A histidine set in a helix was the landmark of this site on the target, an Imm33 domain-containing immunity protein from Actinomycetes. The site also took in loops rich in aspartate and strands bearing valines, aromatic rings and arginines.

Target sequence: MGTFDCIPRAGGCVVSKNVINGVAPVRWMVRHEPLNPMDNGWRVFSGIDTDEFIADPHNMAVVDYNTLCDIEPACIPVFALPAGSDIQLIIDDEGRRRWFDSNSGDELLF

Starting nanobody (VHH) sequence: QVQLVESGGGMVQPGGSLRLSCAASGFTVSDSTMSWVRRAPGKGPEWVSTISEDGGIIDYADSVKGRFTISRDNAKNTLYLQMNSLKPEDTALYYCAKSEFENYKLTFYWGQGTQVTVSS

The predicted pose of the binder on its target:
Amino acid sequence: MGTFDCIPRAGGCVVSKNVINGVAPVRWMVRHEPLNPMDNGWRVFSGIDTDEFIADPHNMAVVDYNTLCDIEPACIPVFALPAGSDIQLIIDDEGRRRWFDSNSGDELLF
Amino acid sequence: QVQLVESGGGMVQPGGSLRLSCAASGFTVSDSTMSWVRRAPGKGPEWVSTISEDGGIIDYADSVKGRFTISRDNAKNTLYLQMNSLKPEDTALYYCAKSEFENYKLTFYWGQGTQVTVSS
Repeated sequence: MGTFDCIPRAGGCVVSKNVINGVAPVRWMVRHEPLNPMDNGWRVFSGIDTDEFIADPHNMAVVDYNTLCDIEPACIPVFALPAGSDIQLIIDDEGRRRWFDSNSGDELLF
Repeated sequence: QVQLVESGGGMVQPGGSLRLSCAASGFTVSDSTMSWVRRAPGKGPEWVSTISEDGGIIDYADSVKGRFTISRDNAKNTLYLQMNSLKPEDTALYYCAKSEFENYKLTFYWGQGTQVTVSS
């Protein structure tokens, strides 16, 4: 894991262990209301995470948001999106990362 | 109602050991997934270890595997973290956390933390 803080004092987020352990890439993120410096509200999931997997807190880990960004740099530009954001990451055949709003289907451009 | 009180922190030399305790009230520790999370100075939180409701699933961050042991005493409603072979990098405020999943939201309840300082 890298040691750079691309986003100073970004806080912690909750991430699927499938993402942390490199089993599958980030696919979907939602942001709850940030309640304190330990929890910036981001919840991060992989494309193989079932509803049952997500419902089990054992399958999730709290990490520094910058640790998430070391794993998937596409998470850097989305950090500041407001509470209530619900977005999906699509990795195309060429490895390009593209974000889409889950509700509108519109691509987010950074 | 949910209260978590961490204790057992202190100053210790590298290679030393400490046992952290987390006294819980307002819920039963064996009914919840419980975790230890730490925050080093100037850094964000880092997950350390998790123990499942039934104690059958225990997991550790790579940085602490083989050195730290999570456990609980259900009769005392208390979670523990035995920390051996401590390194300066383990210096942090250590929190006990209770996980709750309701209405598709994963919520963590935290104690105040207990300070562990590893220095020569």

Every verdict on binding came from a computed assessment of a predicted interface, so neither structures nor outcomes were measured. In each round, a script made one mutation in the parent, the best design up to that point.

## Round 1: L106G

L106G, in the binder's CDR3, was predicted to be deleterious. Neither version could be placed reliably on the target, so contacts offered no explanation. Glycine removes a hydrophobic side chain and loosens the backbone, and either effect may have mattered. The starting design remained the parent.

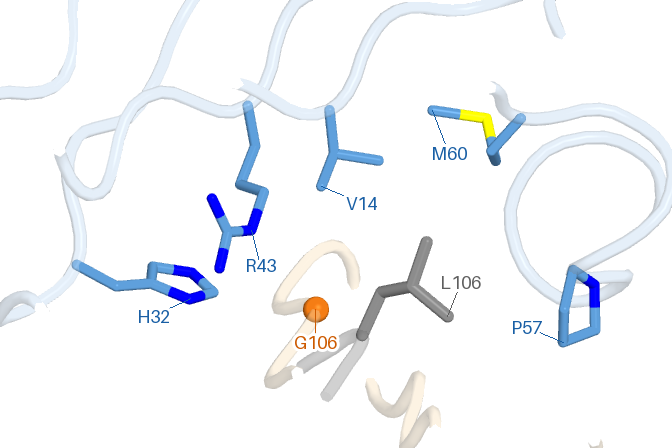
L106G is shown with target Val14, His32, Arg43, Pro57 and Met60, with the old side chain in gray, the new one in orange and target residues in blue. These views use one predicted model apiece and draw its polar contacts as dashes; the text follows the consensus of the predictions, so the two can differ.

## Round 2: T33L

The CDR1 mutation T33L scored below the parent and was dropped. It exchanged a small polar side chain for a larger, greasy one. With the binding geometry uncertain before and after, the loss could not be traced to any contact.

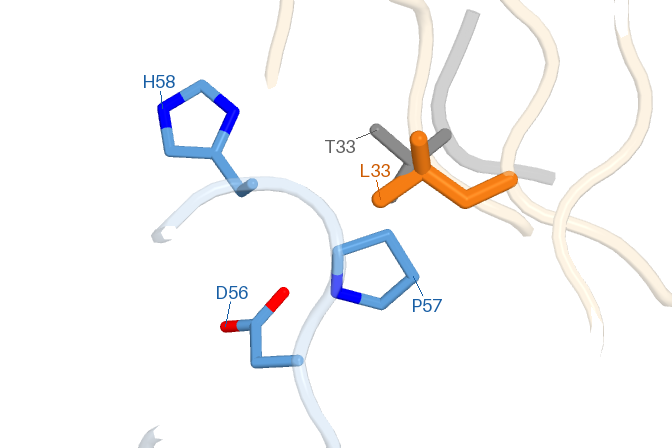
T33L is shown with target Asp56, Pro57 and His58.

## Round 3: K105Y

With K105Y in CDR3, the modelled interaction got stronger. The parent had lacked a trustworthy pose, but now one emerged, in which binder Tyr105 lay against target His32 and Arg43 and hydrogen-bonded to the arginine. An aromatic ring plausibly suited these flat side chains better than lysine, whose positive charge an arginine would repel. This design became the parent.

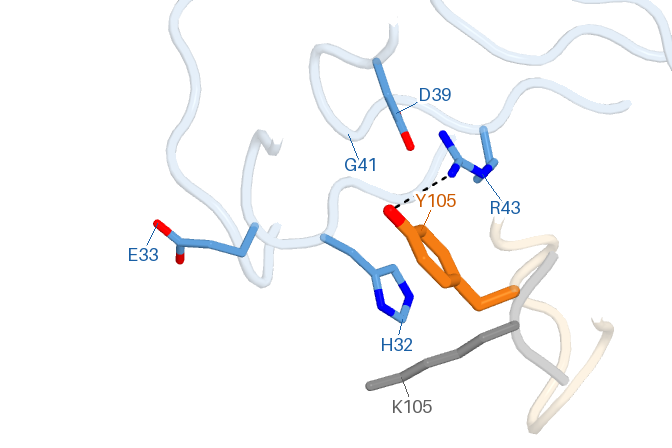
K105Y appears alongside target His32, Glu33, Asp39, Gly41 and Arg43.

## Round 4: Y104V

Y104V, in CDR3, brought a predicted loss and was not kept. In the parent, binder Tyr104 rested against target Trp28 and Asp51 and formed a hydrogen bond with the aspartate. The valine variant had no dependable pose, perhaps because a short side chain without a ring or hydroxyl could not serve both partners.

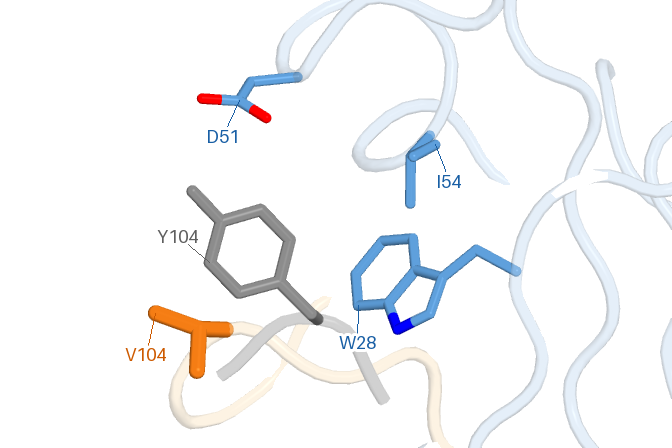
Target Trp28, Asp51 and Ile54 are drawn around Y104V.

## Round 5: I57W

In CDR2, I57W scored far below the parent and was discarded. Binder Ile57 had touched target His58, the landmark histidine, whereas with tryptophan the complex could no longer be modelled with confidence. The bulky indole may have crowded this part of the interface, although there was no reliable structure to confirm it.

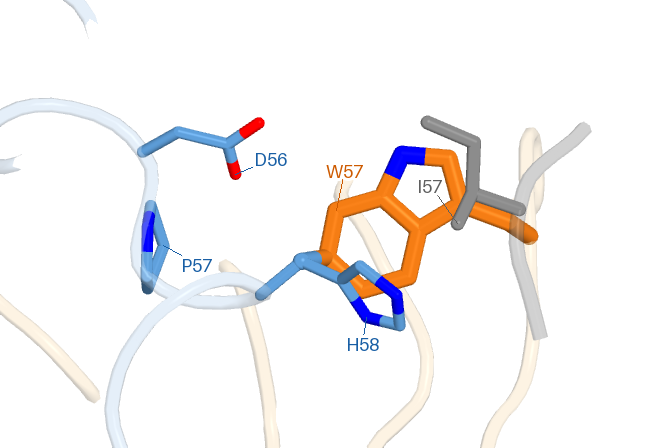
I57W is seen with target Asp56, Pro57 and His58.

## Round 6: I57K

At the same CDR2 position, I57K was predicted to be beneficial. Like isoleucine, binder Lys57 leaned on target His58, and it added a backbone hydrogen bond to that residue and a salt bridge with target Asp56. Elsewhere, binder Asp59 gained a hydrogen bond to target His58, and binder Tyr105 reached target Val30.

Lysine probably fitted because its slender, flexible chain preserved the packing while delivering a positive charge to an acidic neighbour. The new parent carried K105Y and I57K.

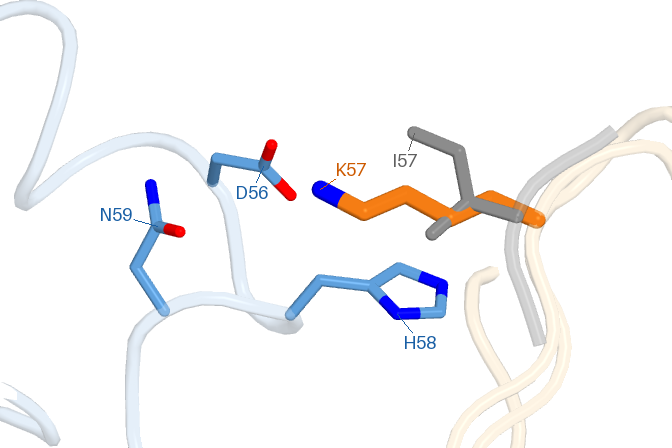
I57K is shown beside target Asp56, His58 and Asn59.

## Round 7: T33L

The CDR1 mutation T33L, tried again on the current parent, made the modelled interaction much weaker. Binder Thr33 had sat against target Pro57, and with leucine no convincing pose remained. Leucine had now lost ground in two backgrounds, which suggested limited room for a larger side chain. Threonine stayed.

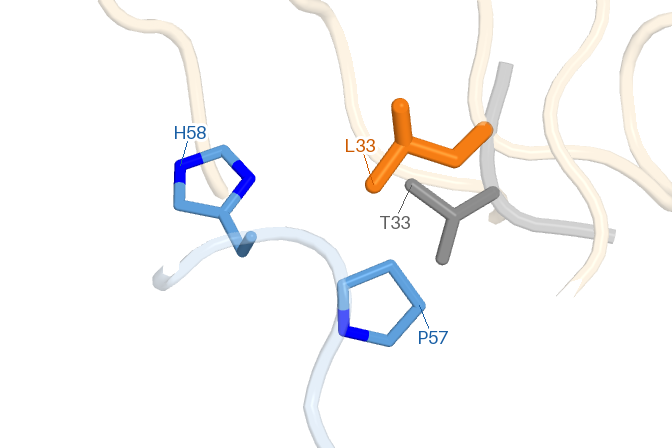
Target Pro57 and His58 accompany T33L in this close-up.

## Round 8: F108L

F108L, in CDR3, gave a predicted gain. Binder Phe108 had contacted target Val14 and Val62, while leucine kept only Val14. Nearby, binder Tyr109 gained packing against target Leu35, as did binder Trp110 against target Asn36. In exchange, binder Val37 lost touch with target Met38, and binder Tyr105 gave up its hydrogen bond to target Arg43.

The smaller hydrophobic residue may have let the end of the loop settle better, though such mixed changes did not establish a cause. F108L joined K105Y and I57K in the parent.

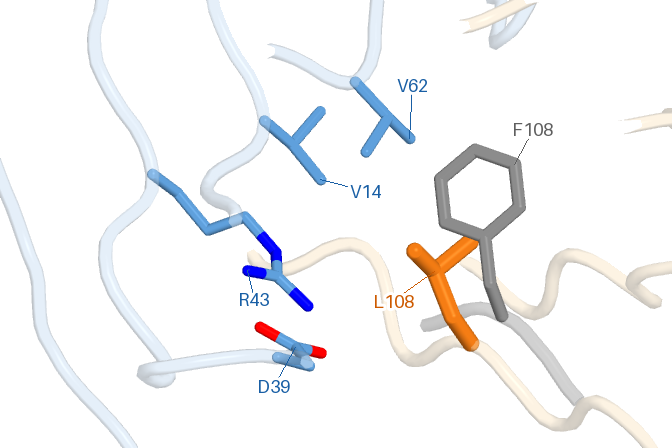
F108L is drawn with target Val14, Asp39, Arg43 and Val62.

## Round 9: F101W

Enlarging a CDR3 ring through F101W was predicted to be harmful. Tryptophan met target Ile54 and Ala55 just as binder Phe101 had, but binder Thr107 lost its contact with target Leu35. The extra bulk found no new partner and may have nudged the loop out of place, so phenylalanine was retained.

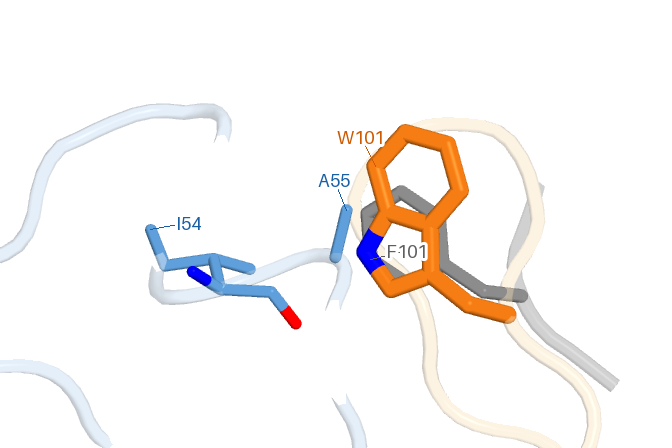
F101W appears next to target Ile54 and Ala55.

## Round 10: L108E

A large predicted loss followed L108E in CDR3. Binder Leu108 had nestled against target Val14, whereas glutamate only grazed target Asn36 and Val62. The hydrogen bonds from binder Asp59 to target His58 and from binder Tyr105 to the backbone of target Gly41 disappeared, along with the packing of binder Tyr104 against target Trp28. A carboxylate is costly to bury beside valines, which could explain so wide a disturbance. The parent stood.

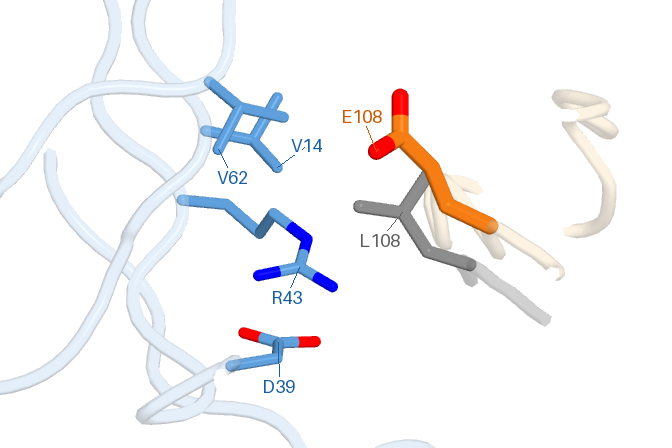
L108E is shown with target Val14, Asp39, Arg43 and Val62.

## Round 11: L106I

L106I swapped a CDR3 leucine for its isomer and scored far below the parent. Binder Leu106 had made a backbone hydrogen bond to target Arg43 while lying against target Pro57 and Met60. Isoleucine kept that bond and added one to target His32, but its packing moved to target Arg43 and Phe45.

Although binder Phe101 picked up target Pro57, binder Asp59 lost target His58, and binder Tyr105 lost target Val30 and Gly41. Branching closer to the backbone seemed to shift the loop, and the new contacts did not compensate. Leucine was kept.

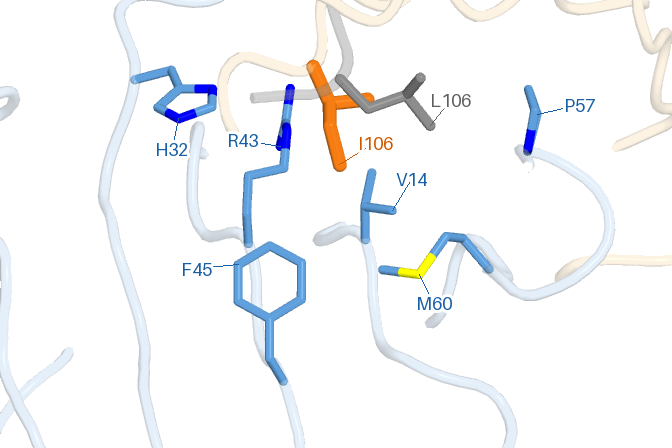
Target Val14, His32, Arg43, Phe45, Pro57 and Met60 are drawn around L106I.

## Round 12: F101R

After F101R in CDR3, the modelled interaction got weaker. Arginine hydrogen-bonded to the backbone of target Ala55 and touched target Ala55 and Pro57, but it gave up the phenylalanine's contact with target Ile54. Binder Tyr104 stopped packing against target Asp51, and binder Asp59 and Tyr105 lost their hydrogen bonds. Together with the tryptophan result, this suggested that the helical patch preferred a nonpolar ring of moderate size. The mutation was dropped.

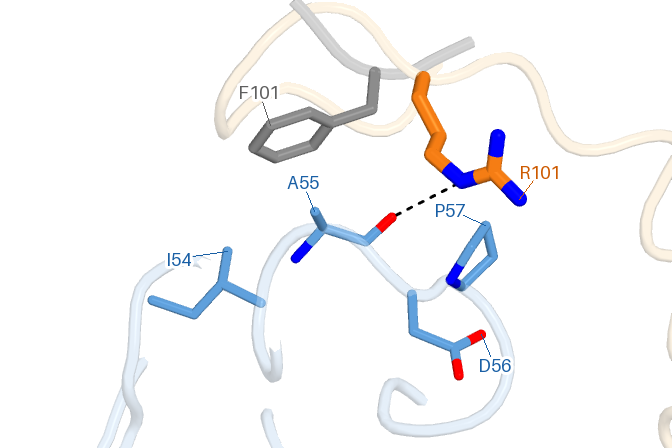
F101R is seen with target Ile54, Ala55, Asp56 and Pro57.

## Round 13: L108D

The CDR3 mutation L108D was predicted to be strongly deleterious and was set aside. Aspartate found no lasting partner, and binder Leu106 instead met target Val14. Binder Val37, Asp59 and Phe101 lost their contacts with target Val62, His58 and Ile54, respectively. Both acids had now fared badly here, pointing to a need for a hydrophobic side chain.

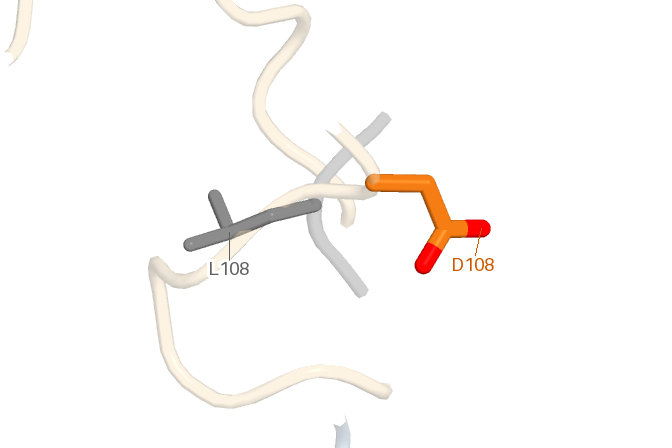
L108D is shown with the old binder laid onto the new pose and no target residue near enough to draw.

## Round 14: Y105H

Y105H, in CDR3, left the modelled interaction much weaker. Binder Tyr105 had spanned target Val30, His32 and Arg43 and hydrogen-bonded to the backbone of target Gly41. Histidine retained only the His32 contact. Binder Leu106 gained target Val14, while binder Asp59 lost its bond to target His58. Aromatic character alone was apparently insufficient without tyrosine's reach, and the parent was unchanged.

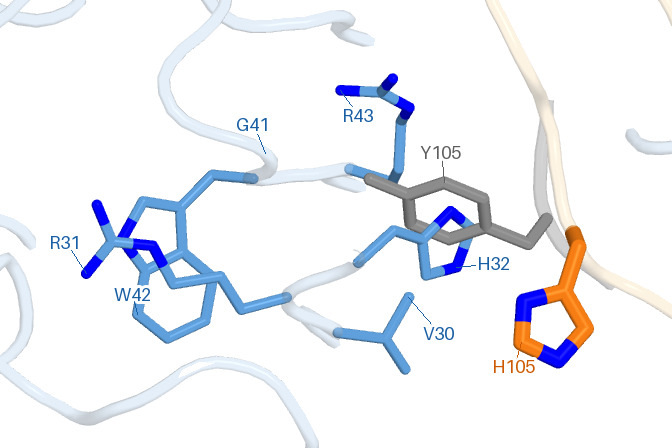
Y105H appears with target Val30, Arg31, His32, Gly41, Trp42 and Arg43.

## Round 15: Y104V

Repeated in the CDR3 of the current parent, Y104V scored below it. This time the variant had an interpretable pose, with valine touching target Trp28 and Val30 but lacking tyrosine's packing and hydrogen bond with target Asp51. Binder Tyr105 lost target Gly41 and Arg43, and binder Leu106 replaced Leu108 against target Val14. Hydrophobic contact seemed to do only part of the tyrosine's job. The mutation was not carried forward.

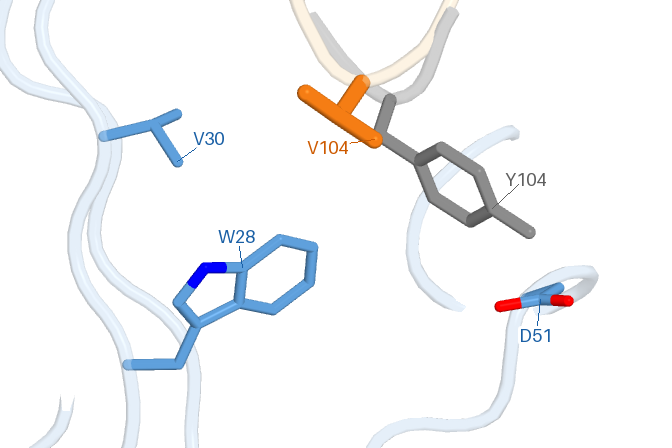
Y104V is drawn beside target Trp28, Val30 and Asp51.

## Round 16: Y104R

At the same CDR3 position, Y104R was predicted to be very harmful. Arginine stayed against target Trp28 but, despite its charge, did not take over tyrosine's interaction with target Asp51. Binder Tyr105 left target Val30, and its hydrogen bond moved from the backbone of target Gly41 to that of Glu33. Binder Ser99 lost target Pro57, while binder Leu106 gained target Val14 and His32. A complementary charge appeared to be of little use without suitable geometry, and tyrosine stayed.

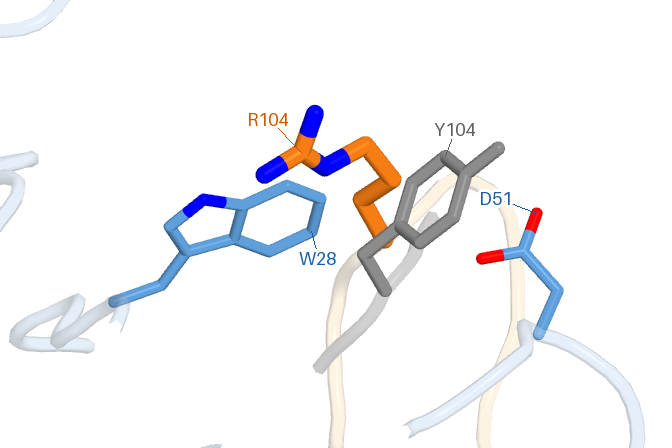
Target Trp28 and Asp51 are shown with Y104R.

## Round 17: D59W

D59W, in CDR2, produced a large predicted loss and was rejected. Binder Asp59 had hydrogen-bonded to target His58, and the tryptophan variant could not be positioned with any certainty. Removal of that bond, added bulk beside the histidine, or both may have been responsible.

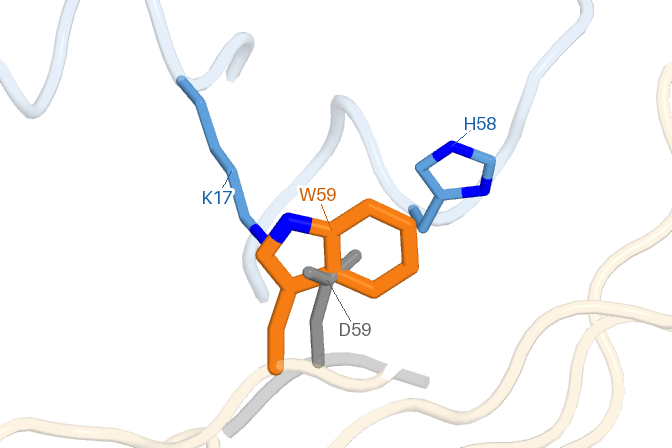
D59W is seen with target Lys17 and His58.

## Round 18: Y105Q

The CDR3 variant Y105Q scored far below the parent and was not kept. Glutamine held on to target His32 but lost tyrosine's contacts with target Val30, Arg43 and Gly41. Binder Leu106 gained target Val14 and a backbone hydrogen bond to target His32, while binder Asp59 lost target His58. As with histidine, the ability to form hydrogen bonds seemed a poor substitute for a long, hydroxyl-tipped ring.

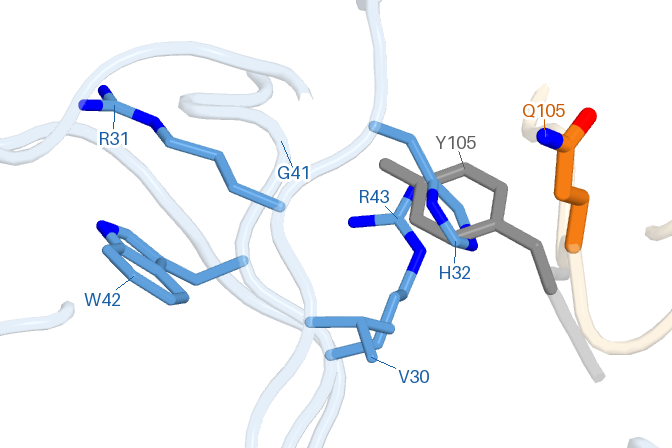
Y105Q is shown among target Val30, Arg31, His32, Gly41, Trp42 and Arg43.

## What the predictions favored

The best design was the one from round 8, carrying I57K, K105Y and F108L. It scored far above the start, although its predicted interface was only moderately confident.

Final sequence: QVQLVESGGGMVQPGGSLRLSCAASGFTVSDSTMSWVRRAPGKGPEWVSTISEDGGKIDYADSVKGRFTISRDNAKNTLYLQMNSLKPEDTALYYCAKSEFENYYLTLYWGQGTQVTVSS

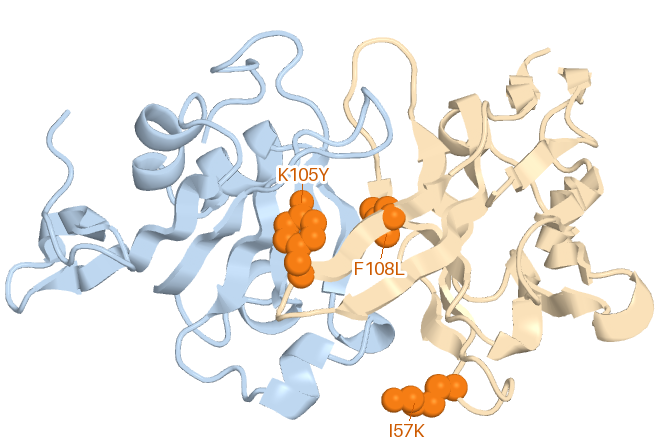
The whole final complex is shown with the target in pale blue, the binder in pale orange and the side chains that differ from the start as orange spheres.

Part of the modelled interface came from the nanobody's framework. Binder Pro45 and Trp47 made backbone-to-backbone hydrogen bonds with target Asp64 and Val62, respectively, and binder Arg39, Tyr95 and Trp110 gathered around target Met38. These positions were never mutated, so their preferences remained untested.

Around target Asp56, Pro57 and His58, the predictions favored slim or small polar residues in the binder: lysine at 57 for the salt bridge, aspartate at 59 for the histidine, and threonine at 33 against the proline. In CDR3 they favored tyrosines at 104 and 105, each combining ring packing with a hydrogen bond, the first at target Trp28 and Asp51 and the second across target Val30, His32, Gly41 and Arg43. Nonpolar patches called for particular shapes, with binder Phe101 on target Ile54 and Ala55, binder Leu106 on target Pro57 and Met60, and binder Leu108 on target Val14.

In the binder, the predictions disfavored leucine at 33, tryptophan at 57, 59 or 101, arginine at 101 or 104, smaller replacements for either tyrosine, glycine or isoleucine at 106, and acids at 108. Added charge was predicted to help only where it formed a salt bridge while preserving the packing already there.